# A minibinder against a DUF2383 domain-containing protein

The target is a DUF2383 domain-containing protein from Roseobacteraceae, possibly a single domain of the full protein.

Target sequence: MTMTLTQTISSAYDVSSLLRVCIRSLEGGAADQVGDGGATAHTVKLASDMADDLITALERLEETANRGMRDNSHADGAAKLFGQWQNAHTGRDAVLKALGPKHLDDPEQLVPIDELIGRLGEQIASSAPQSDADAAAMLQWCVEDCAGECFDPDYPKAQLAVIAYLRKKGAEA

The site is largely acidic. Helices supply H89, R92 and D93 in one patch, and D114, E115, I117 and E122 in another. One loop carries L104, D105 and D106, while a second runs from D145 to D152, presenting C146, E149, C150 and F151.

The binder has 67 residues and three helices.

Starting sequence: SDSYKKKLEDLKEYVEGLLSSDEVDSEKDKIKYEKILKAIKSILSKSDSSDEKLSRAIFKIKRNLKL

Backbone model:
């Protein structure tokens, strides 16, 4: 299961709530009822499984954030986001190569990287460029994504944002 | 390589099914699916695509189809 940072935080709250239910059941004696002990055990196992998934997702996000240098105090500019996108693709290629020719199609190991690449693309396409470098990165993303062979509604969106930037810059000159 | 091409063929059939379905109720979605189908056909028409390129294309197509 692939999660964004927001989804990861939400899952952490869900784990806390499940554990609180377990604690109340154990302290209140409800777990002493026939069948209640089974429900408590199932809830603990579910919470443990969710925590494992959360750790995996956080490690992937932390690795990508450290590599891409995302700055959450303000929205990153498109040039920085594109650099993070390129780094994620380099990592993706390395993982695919490491799996070798016997890998199955849709390797689960690519799922968190692919989700990050998708989110970075959405962020790039939704950017308002603040510099020539931002504008260039947005167009380069359109060219490099799928080697220009795929369609994505976000490509015209990015192109229109660059056009608006260039028109504004030309009017200010 | 053949496994990735088979997956693209499966995605092609899926999109063709969507386009022939009465359940596509948005002209915007119909145009999107037609463009995705054209992209799949273009990729499949090329004989020299690497596994990396095919894998990236499959990911992008699945994301745009919300699969």
């Amino acid at each position: 299961m692939t999660m964004t940072l927001t989804q990861t935080i939400s899952s952490a709250y869900d784990v806390s709530s499940l554990l609180r239910v377990c604690i109340r059941s154990l302290e209140g004696g409800a777990a002493d009822q026939v069948g209640d002990g089974g429900a408590t055990a199932h809830t603990v196992k579910l919470a443990s499984d969710m925590a494992d998934d959360l750790i995996t997702a956080l490690e992937r996000l932390e690795e990508t954030a450290n590599r891409g240098m995302r700055d959450n105090s303000h929205a990153d500019g498109a040039a920085k986001l594109f650099g993070q996108w390129q780094n994620a693709h380099t990592g993706r290629d390395a993982v695919l190569k490491a799996l070798g020719p016997k890998h199955l199609d849709d390797p689960e190991q690519l799922v968190p990287i692919d989700e990050l690449i998708g989110r970075l693309g959405e962020q790039i396409a939704s950017s308002a460029p603040q510099s020539d470098a931002d504008a260039a990165a947005m167009l380069q993303w359109c060219v490099e994504d799928c080697a220009g062979e795929c369609f994505d509604p976000d490509y015209p969106k990015a192109q229109l944002a660059v056009i608006a930037y260039l028109r504004k810059k030309g009017a200010e000159a | 390589s053949d496994s990735y091409k088979k997956k693209l063929e499966d995605l092609k059939e899926y999109v063709e099914g969507l386009l022939s379905s009465d359940e596509v109720d948005s002209e915007k979605d119909k145009i999107k699916y037609e463009k995705i189908l054209k992209a799949i056909k273009s990729i499949l028409s090329k004989s020299d695509s690497s596994d990396e390129k095919l894998s990236r294309a499959i990911f992008k197509i699945k994301r745009n189809l919300k699969l």

Every structure here is a prediction, and every verdict on binding is drawn from those predictions, with nothing measured. Each variant is built on, and compared with, the incumbent, the best design up to that point. Residues numbered up to 67 belong to the binder, and higher numbers to the target.

## Helix 3 and its flanking contacts

The first variant combines K53I, S55Y and R56E in helix 3. Binder K53 forms a salt bridge with target E149, S55 hydrogen-bonds to R92, and R56 hydrogen-bonds to H89 while lying near the like-charged R92. The combination is predicted to be damaging. No reliable binding arrangement emerges, so new contacts cannot be read. Losing these polar anchors together is a plausible cause.

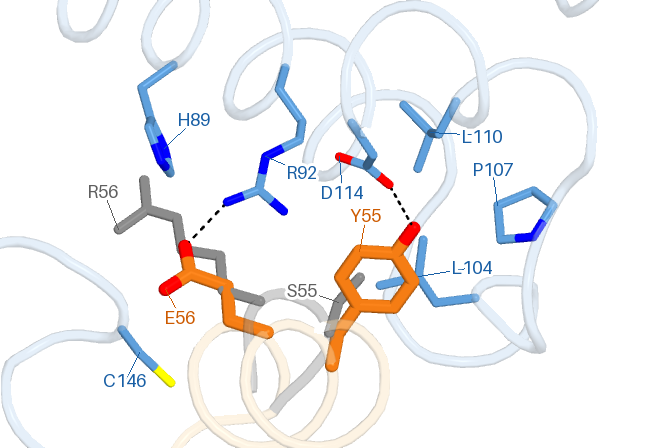
R56E and S55Y near target H89 and R92, with old side chains gray, new ones orange and target residues blue. Here and below, any dashes link polar atoms that lie close in one sampled model; some don't hold up in repeat predictions, and the text doesn't count them.

Y4R and K35R come next. Y4, in helix 1, grazes target L96, and K35, in helix 2, rests against F151. The variant scores level with the incumbent, which stays. Both arginines only brush those same partners, and the binder repositions: R56 gains a salt bridge with E144, while S3 loses its hydrogen bond to D105. Gains and losses may cancel.

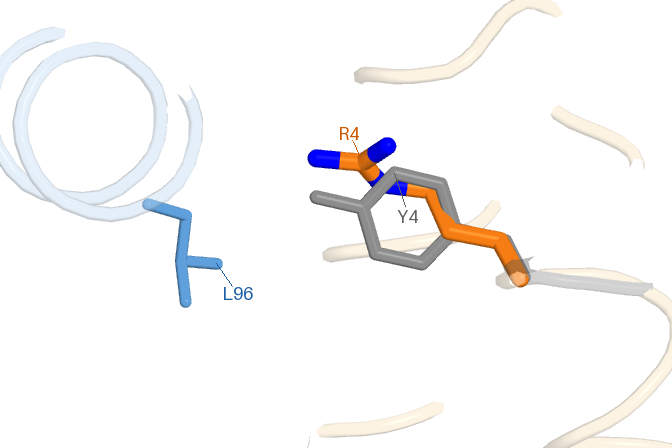
Y4R beside target L96, with the old binder overlaid on the new pose.

Y4L is paired with R63N, which replaces a helix 3 arginine bridging target E115 and E122. The pair is predicted to be tolerated, without displacing the incumbent. Neither new residue keeps a lasting contact. The binder settles differently, bringing A39 against E149 and R56 against W85, which may offset the missing salt bridges.

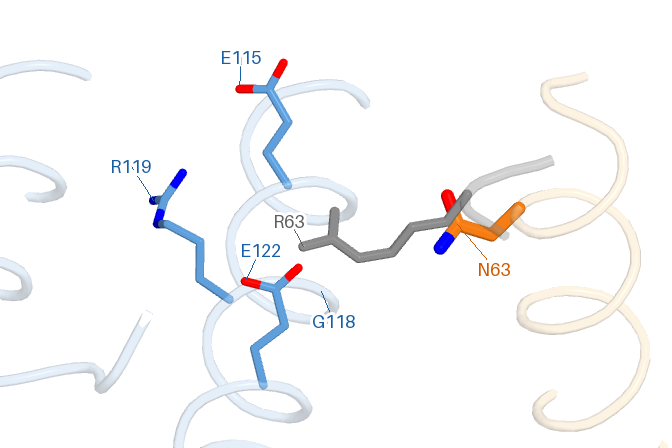
R63N near target E115, G118, R119 and E122.

## Position 57 and the C146 loop

A57Q lengthens a helix 3 residue that just reaches target C146 and C150. It is expected to enhance affinity and becomes the incumbent. The glutamine lies against C146 and hydrogen-bonds to its backbone. Loops often leave backbone groups unpaired, and this amide seems to have the reach to satisfy one.

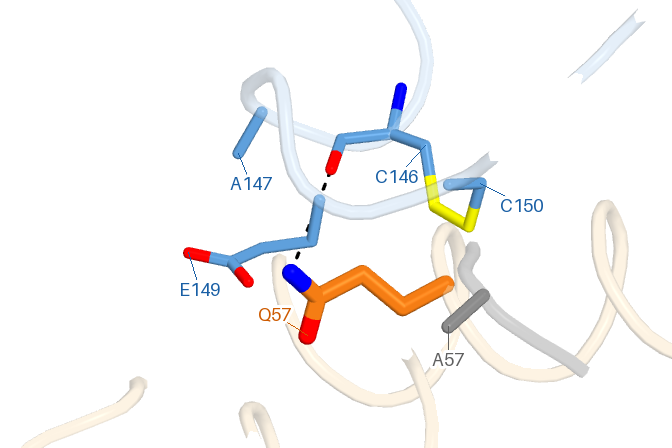
A57Q beside target C146, A147, E149 and C150.

Q57Y then puts an aromatic ring in place of that hydrogen-bonding amide. It scores below the incumbent. Tyrosine touches C146 and A147, but the backbone bond disappears, and binder K60 and I61 lose contact with C150. Added bulk appears a poor substitute for a well-placed polar group.

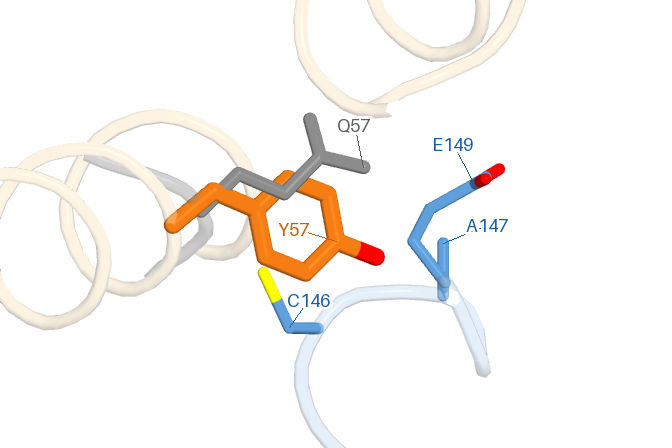
Q57Y beside target C146, A147 and E149.

## The C-terminal half of helix 3

F59D, K60R and I61V alter consecutive residues. F59 leans on target D114, K60 bridges D145 and D152, and I61 touches C150. The variant is predicted to diminish binding sharply, and the complex cannot be modelled with confidence. Aspartate beside D114 could be repulsive, although the three mutations cannot be separated.

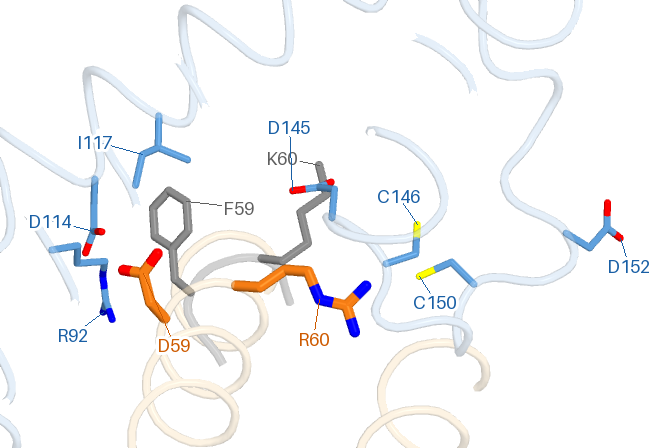
K60R and F59D among target R92, D114, I117, D145 and D152.

F59M and N64V replace the ring against target D114 and an asparagine that hydrogen-bonds to the F151 backbone. Together they are predicted to be advantageous, and both are carried forward. M59 touches R92 as well as D114, and V64 rests against D152. Flexible methionine may fit between the target's helices better than a rigid ring, but either mutation could supply the gain.

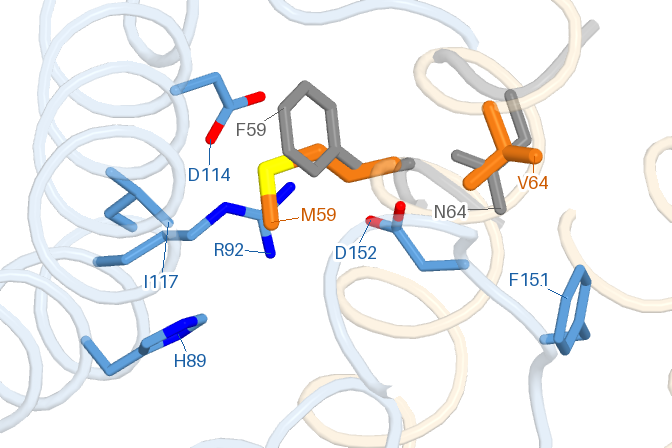
F59M and N64V with target R92, D114, I117, F151 and D152.

## The rim of the interface

Y4L returns alone, with Y4 now lying against target L104. The mutation is predicted to be tolerated, and the incumbent stands. Leucine keeps the L104 contact, suggesting that the aromatic ring adds little here.

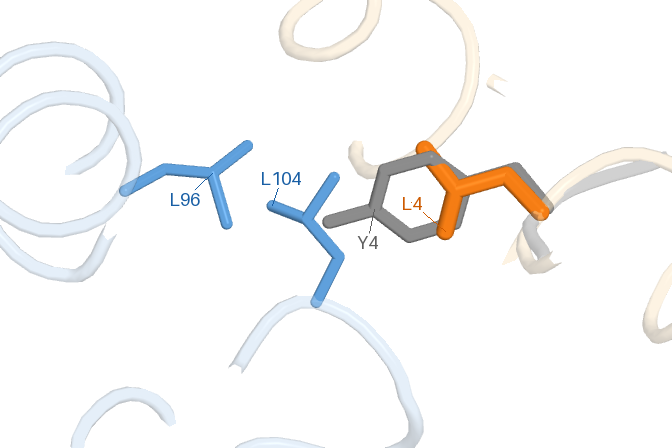
Y4L near target L96 and L104.

K7R, S42N and E52I span all three helices. K7 skims target D105 and D106, S42 hydrogen-bonds to E149, and E52 lies against D93, L96 and K97. This variant is predicted to boost binding and takes over as incumbent. R7 forms salt bridges with D105 and D106 and hydrogen-bonds to the L104 backbone. N42 only brushes E149, but K46, K53 and Q57 all gain contacts with it. I52 still touches D93 and K97, without placing a negative charge beside D93. Better charge matching is a likely explanation, though no single mutation can take the credit.

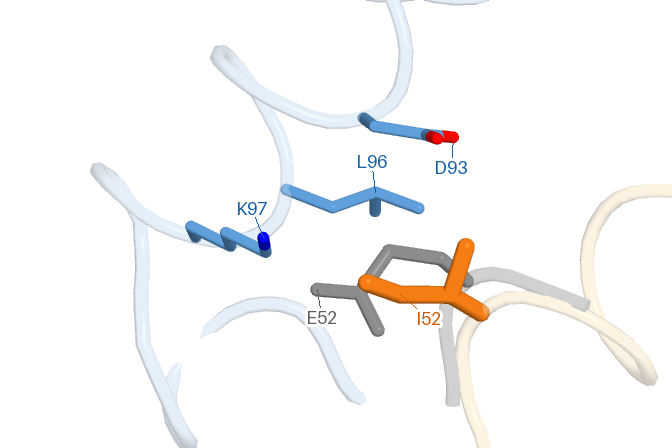
E52I against target D93, L96 and K97.

I43V trims a helix 2 residue in marginal contact with target E149 and C150. The variant scores below the incumbent. Valine still skims E149, but Q57 loses its bond to the C146 backbone. I43 may therefore help position its neighbors, a role its own contacts would not reveal.

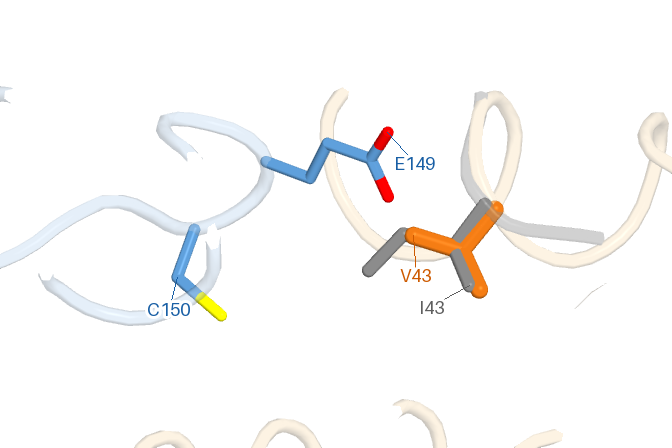
I43V near target E149 and C150.

K32W changes a helix 2 lysine that lies along target F151 and P153. It is expected to reduce affinity. Tryptophan keeps those contacts and adds D152, yet K53 and Q57 lose their polar links to E149. The large ring may disturb the fit along this loop, and it removes a positive charge near an acidic surface.

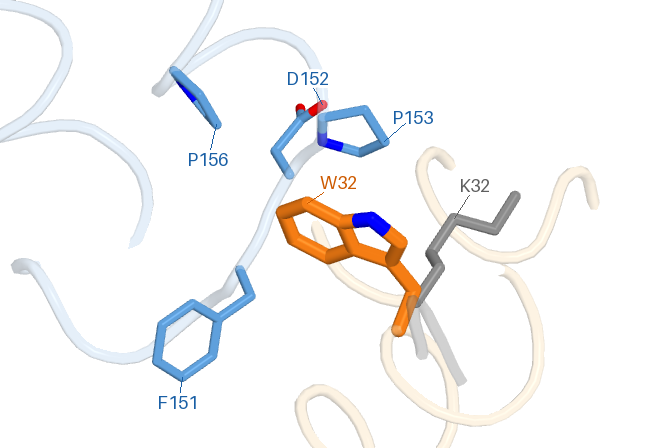
K32W beside target F151, D152, P153 and P156.

## The acidic patches and their neighbors

R7K, K46E and Q57F are made together. R7 grips the target's L104–D106 loop, K46 pairs with E149 from a binder loop, and Q57 hydrogen-bonds to C146 and E149. The set is predicted to be damaging. K7 only grazes L104, E46 is out of steady reach of the target, and F57 touches C146 and E149 but cannot hydrogen-bond. The result echoes Q57Y, though all three losses may contribute.

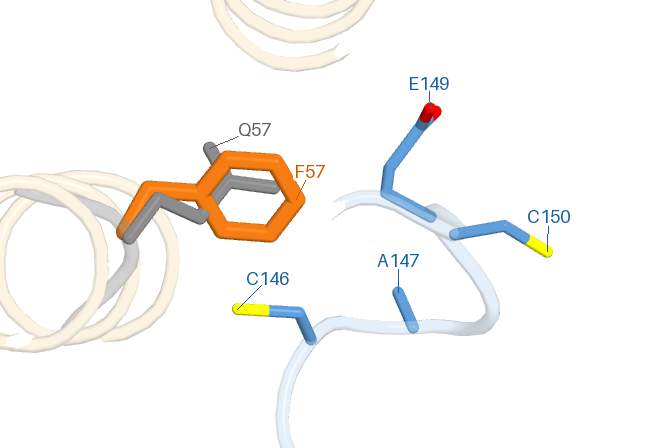
Q57F beside target C146, A147, E149 and C150.

The next variant carries R7M, K32R and R56D. R7 bridges target D105 and D106, K32 contacts F151 and P153, and R56 bonds to H89 and pairs with D93. It scores far below the incumbent. R32 preserves the lysine's contacts, but M7 and D56 retain only glancing ones. Removing cations from two acidic patches, and adding an acid near D93, probably accounts for much of the drop.

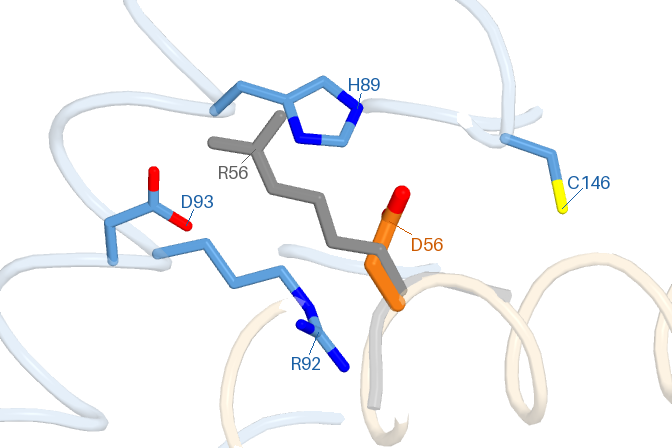
R56D near target H89, R92, D93 and C146.

K46D and R63S replace the partner of target E149 and the partner of E115 and E122. The pair is predicted to diminish binding. Neither new side chain stays in touch with the target, and K53 also loses its salt bridge to E149. Since R63N was tolerated in an earlier combination, repulsion between D46 and E149 is a reasonable suspect, although that comparison involves a different background and pose.

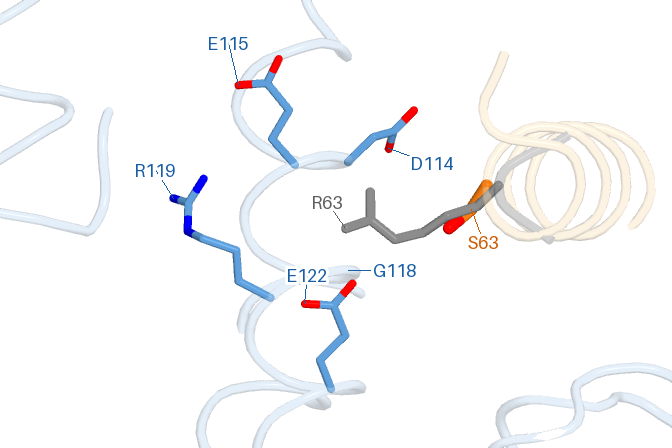
R63S near target D114, E115, G118, R119 and E122.

S3V alters a helix 1 serine at the fringe of target L104. It scores about even with the incumbent and is not kept. Valine sits against L104, and Y4 gains a hydrogen bond to the H103 backbone. Extra contact at this edge apparently counts for little.

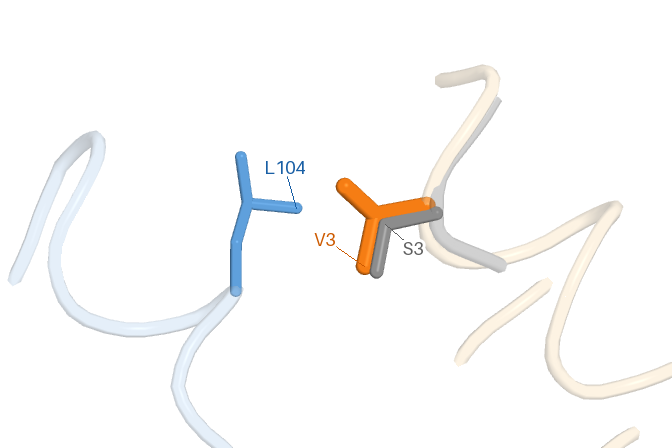
S3V beside target L104.

I36Y, N42Y and S55D change two helix 2 residues that skim target F151 and E149, respectively, and the serine that hydrogen-bonds to R92. The variant is expected to reduce affinity greatly. Yet Y36 meets C150 and F151, Y42 meets E149, and D55 forms a salt bridge with R92. These contacts do not explain the decline. K32 loses F151 and P153, and K60 loses C150, so the tyrosines may crowd the loop.

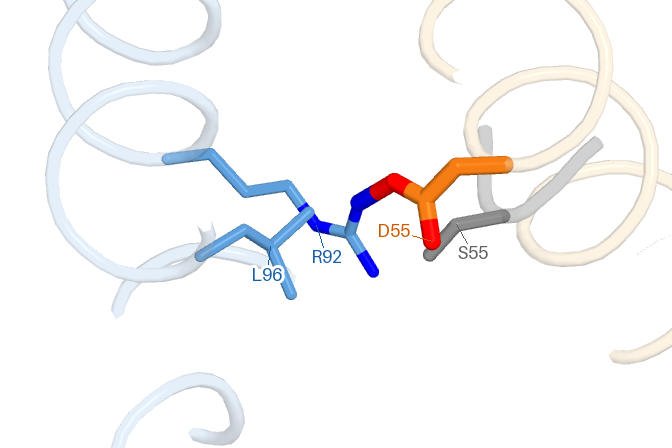
S55D near target R92 and L96.

## Position 59 between R92 and I117

M59V shortens the side chain lying against target R92, D114 and I117. The mutation is predicted to be severely damaging, and the binder no longer finds a well-defined placement. Valine probably cannot span this space, and its branching close to the backbone is also less favorable in a helix.

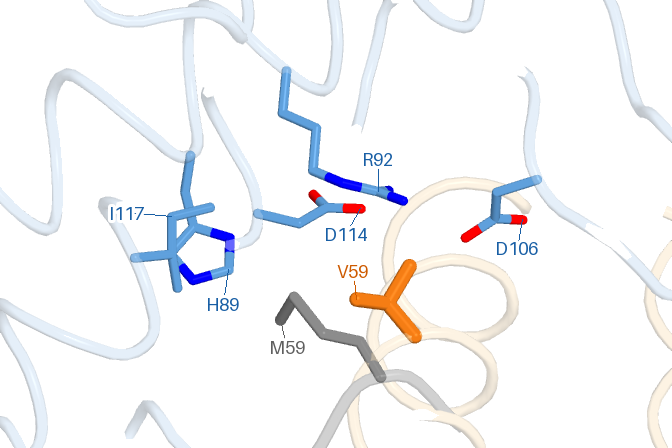
M59V among target H89, R92, D106, D114 and I117.

I52F and M59Y introduce aromatic rings where I52 contacts target D93 and K97, and M59 contacts R92, D114 and I117. The pair scores far below the incumbent. F52 adds L96, while Y59 hydrogen-bonds to the D114 backbone but gives up R92 and I117. Q57 also loses its bond to C146. The rings may prevent helix 3 from seating closely, though neither is tested alone.

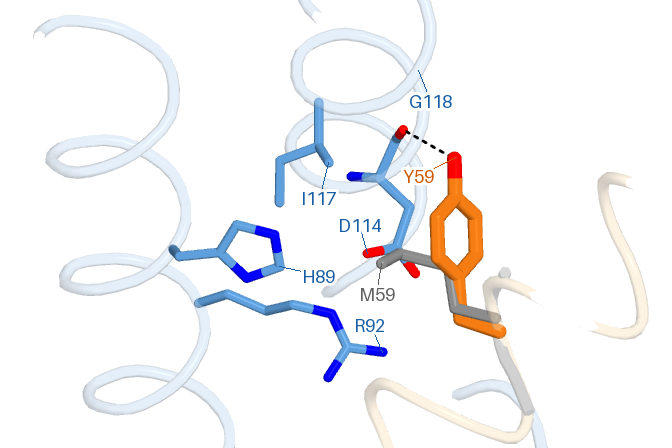
M59Y among target H89, R92, D114, I117 and G118.

## The assembled interface

The best design overall carries K7R, S42N, E52I, A57Q, F59M and N64V. It scores far above the starting design, and its interface is predicted with confidence.

Final sequence: SDSYKKRLEDLKEYVEGLLSSDEVDSEKDKIKYEKILKAIKNILSKSDSSDIKLSRQIMKIKRVLKL

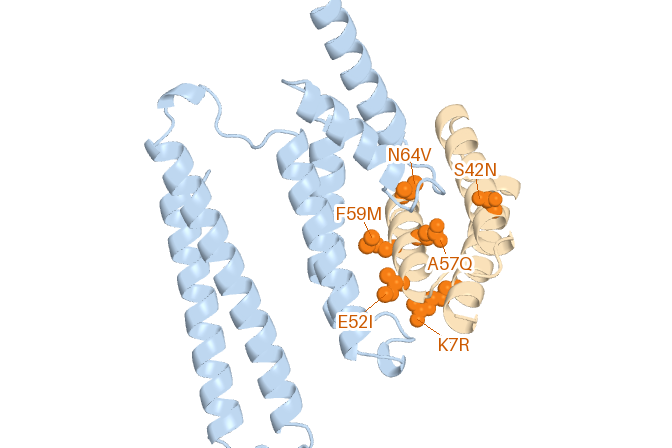
The final complex, with the target pale blue, the binder pale orange and side chains that differ from the start shown as orange spheres.

The predictions favor a binder that meets this acidic site with positive charge, mainly along helix 3. R56 pairs with target D93, K60 with D145 and D152, K62 with D106, and R63 with E115 and E122. R7 holds the D105–D106 loop, while K46 and K53 engage E149. Much of this evidence comes from combined mutations, and the need for R63 is uncertain.

The clearest individual preferences are glutamine at 57, reaching the C146 backbone, and a long, flexible, nonpolar side chain at 59, where methionine meets R92, D114 and I117. Isoleucine is favored over valine at 43, and lysine over tryptophan at 32. Serine at 55 supplies a hydrogen bond to R92, aliphatic residues suit 52 and 64, and positions 3 and 4 seem permissive.

The predictions disfavor aromatic rings at 57, valine at 59 and added bulk along the E149–P153 stretch. Variants with acids at 46, 55, 56 or 59 also fare poorly, though always alongside other mutations. Above all, the models favor preserving the polar network around target C146 and E149 over simply adding contact.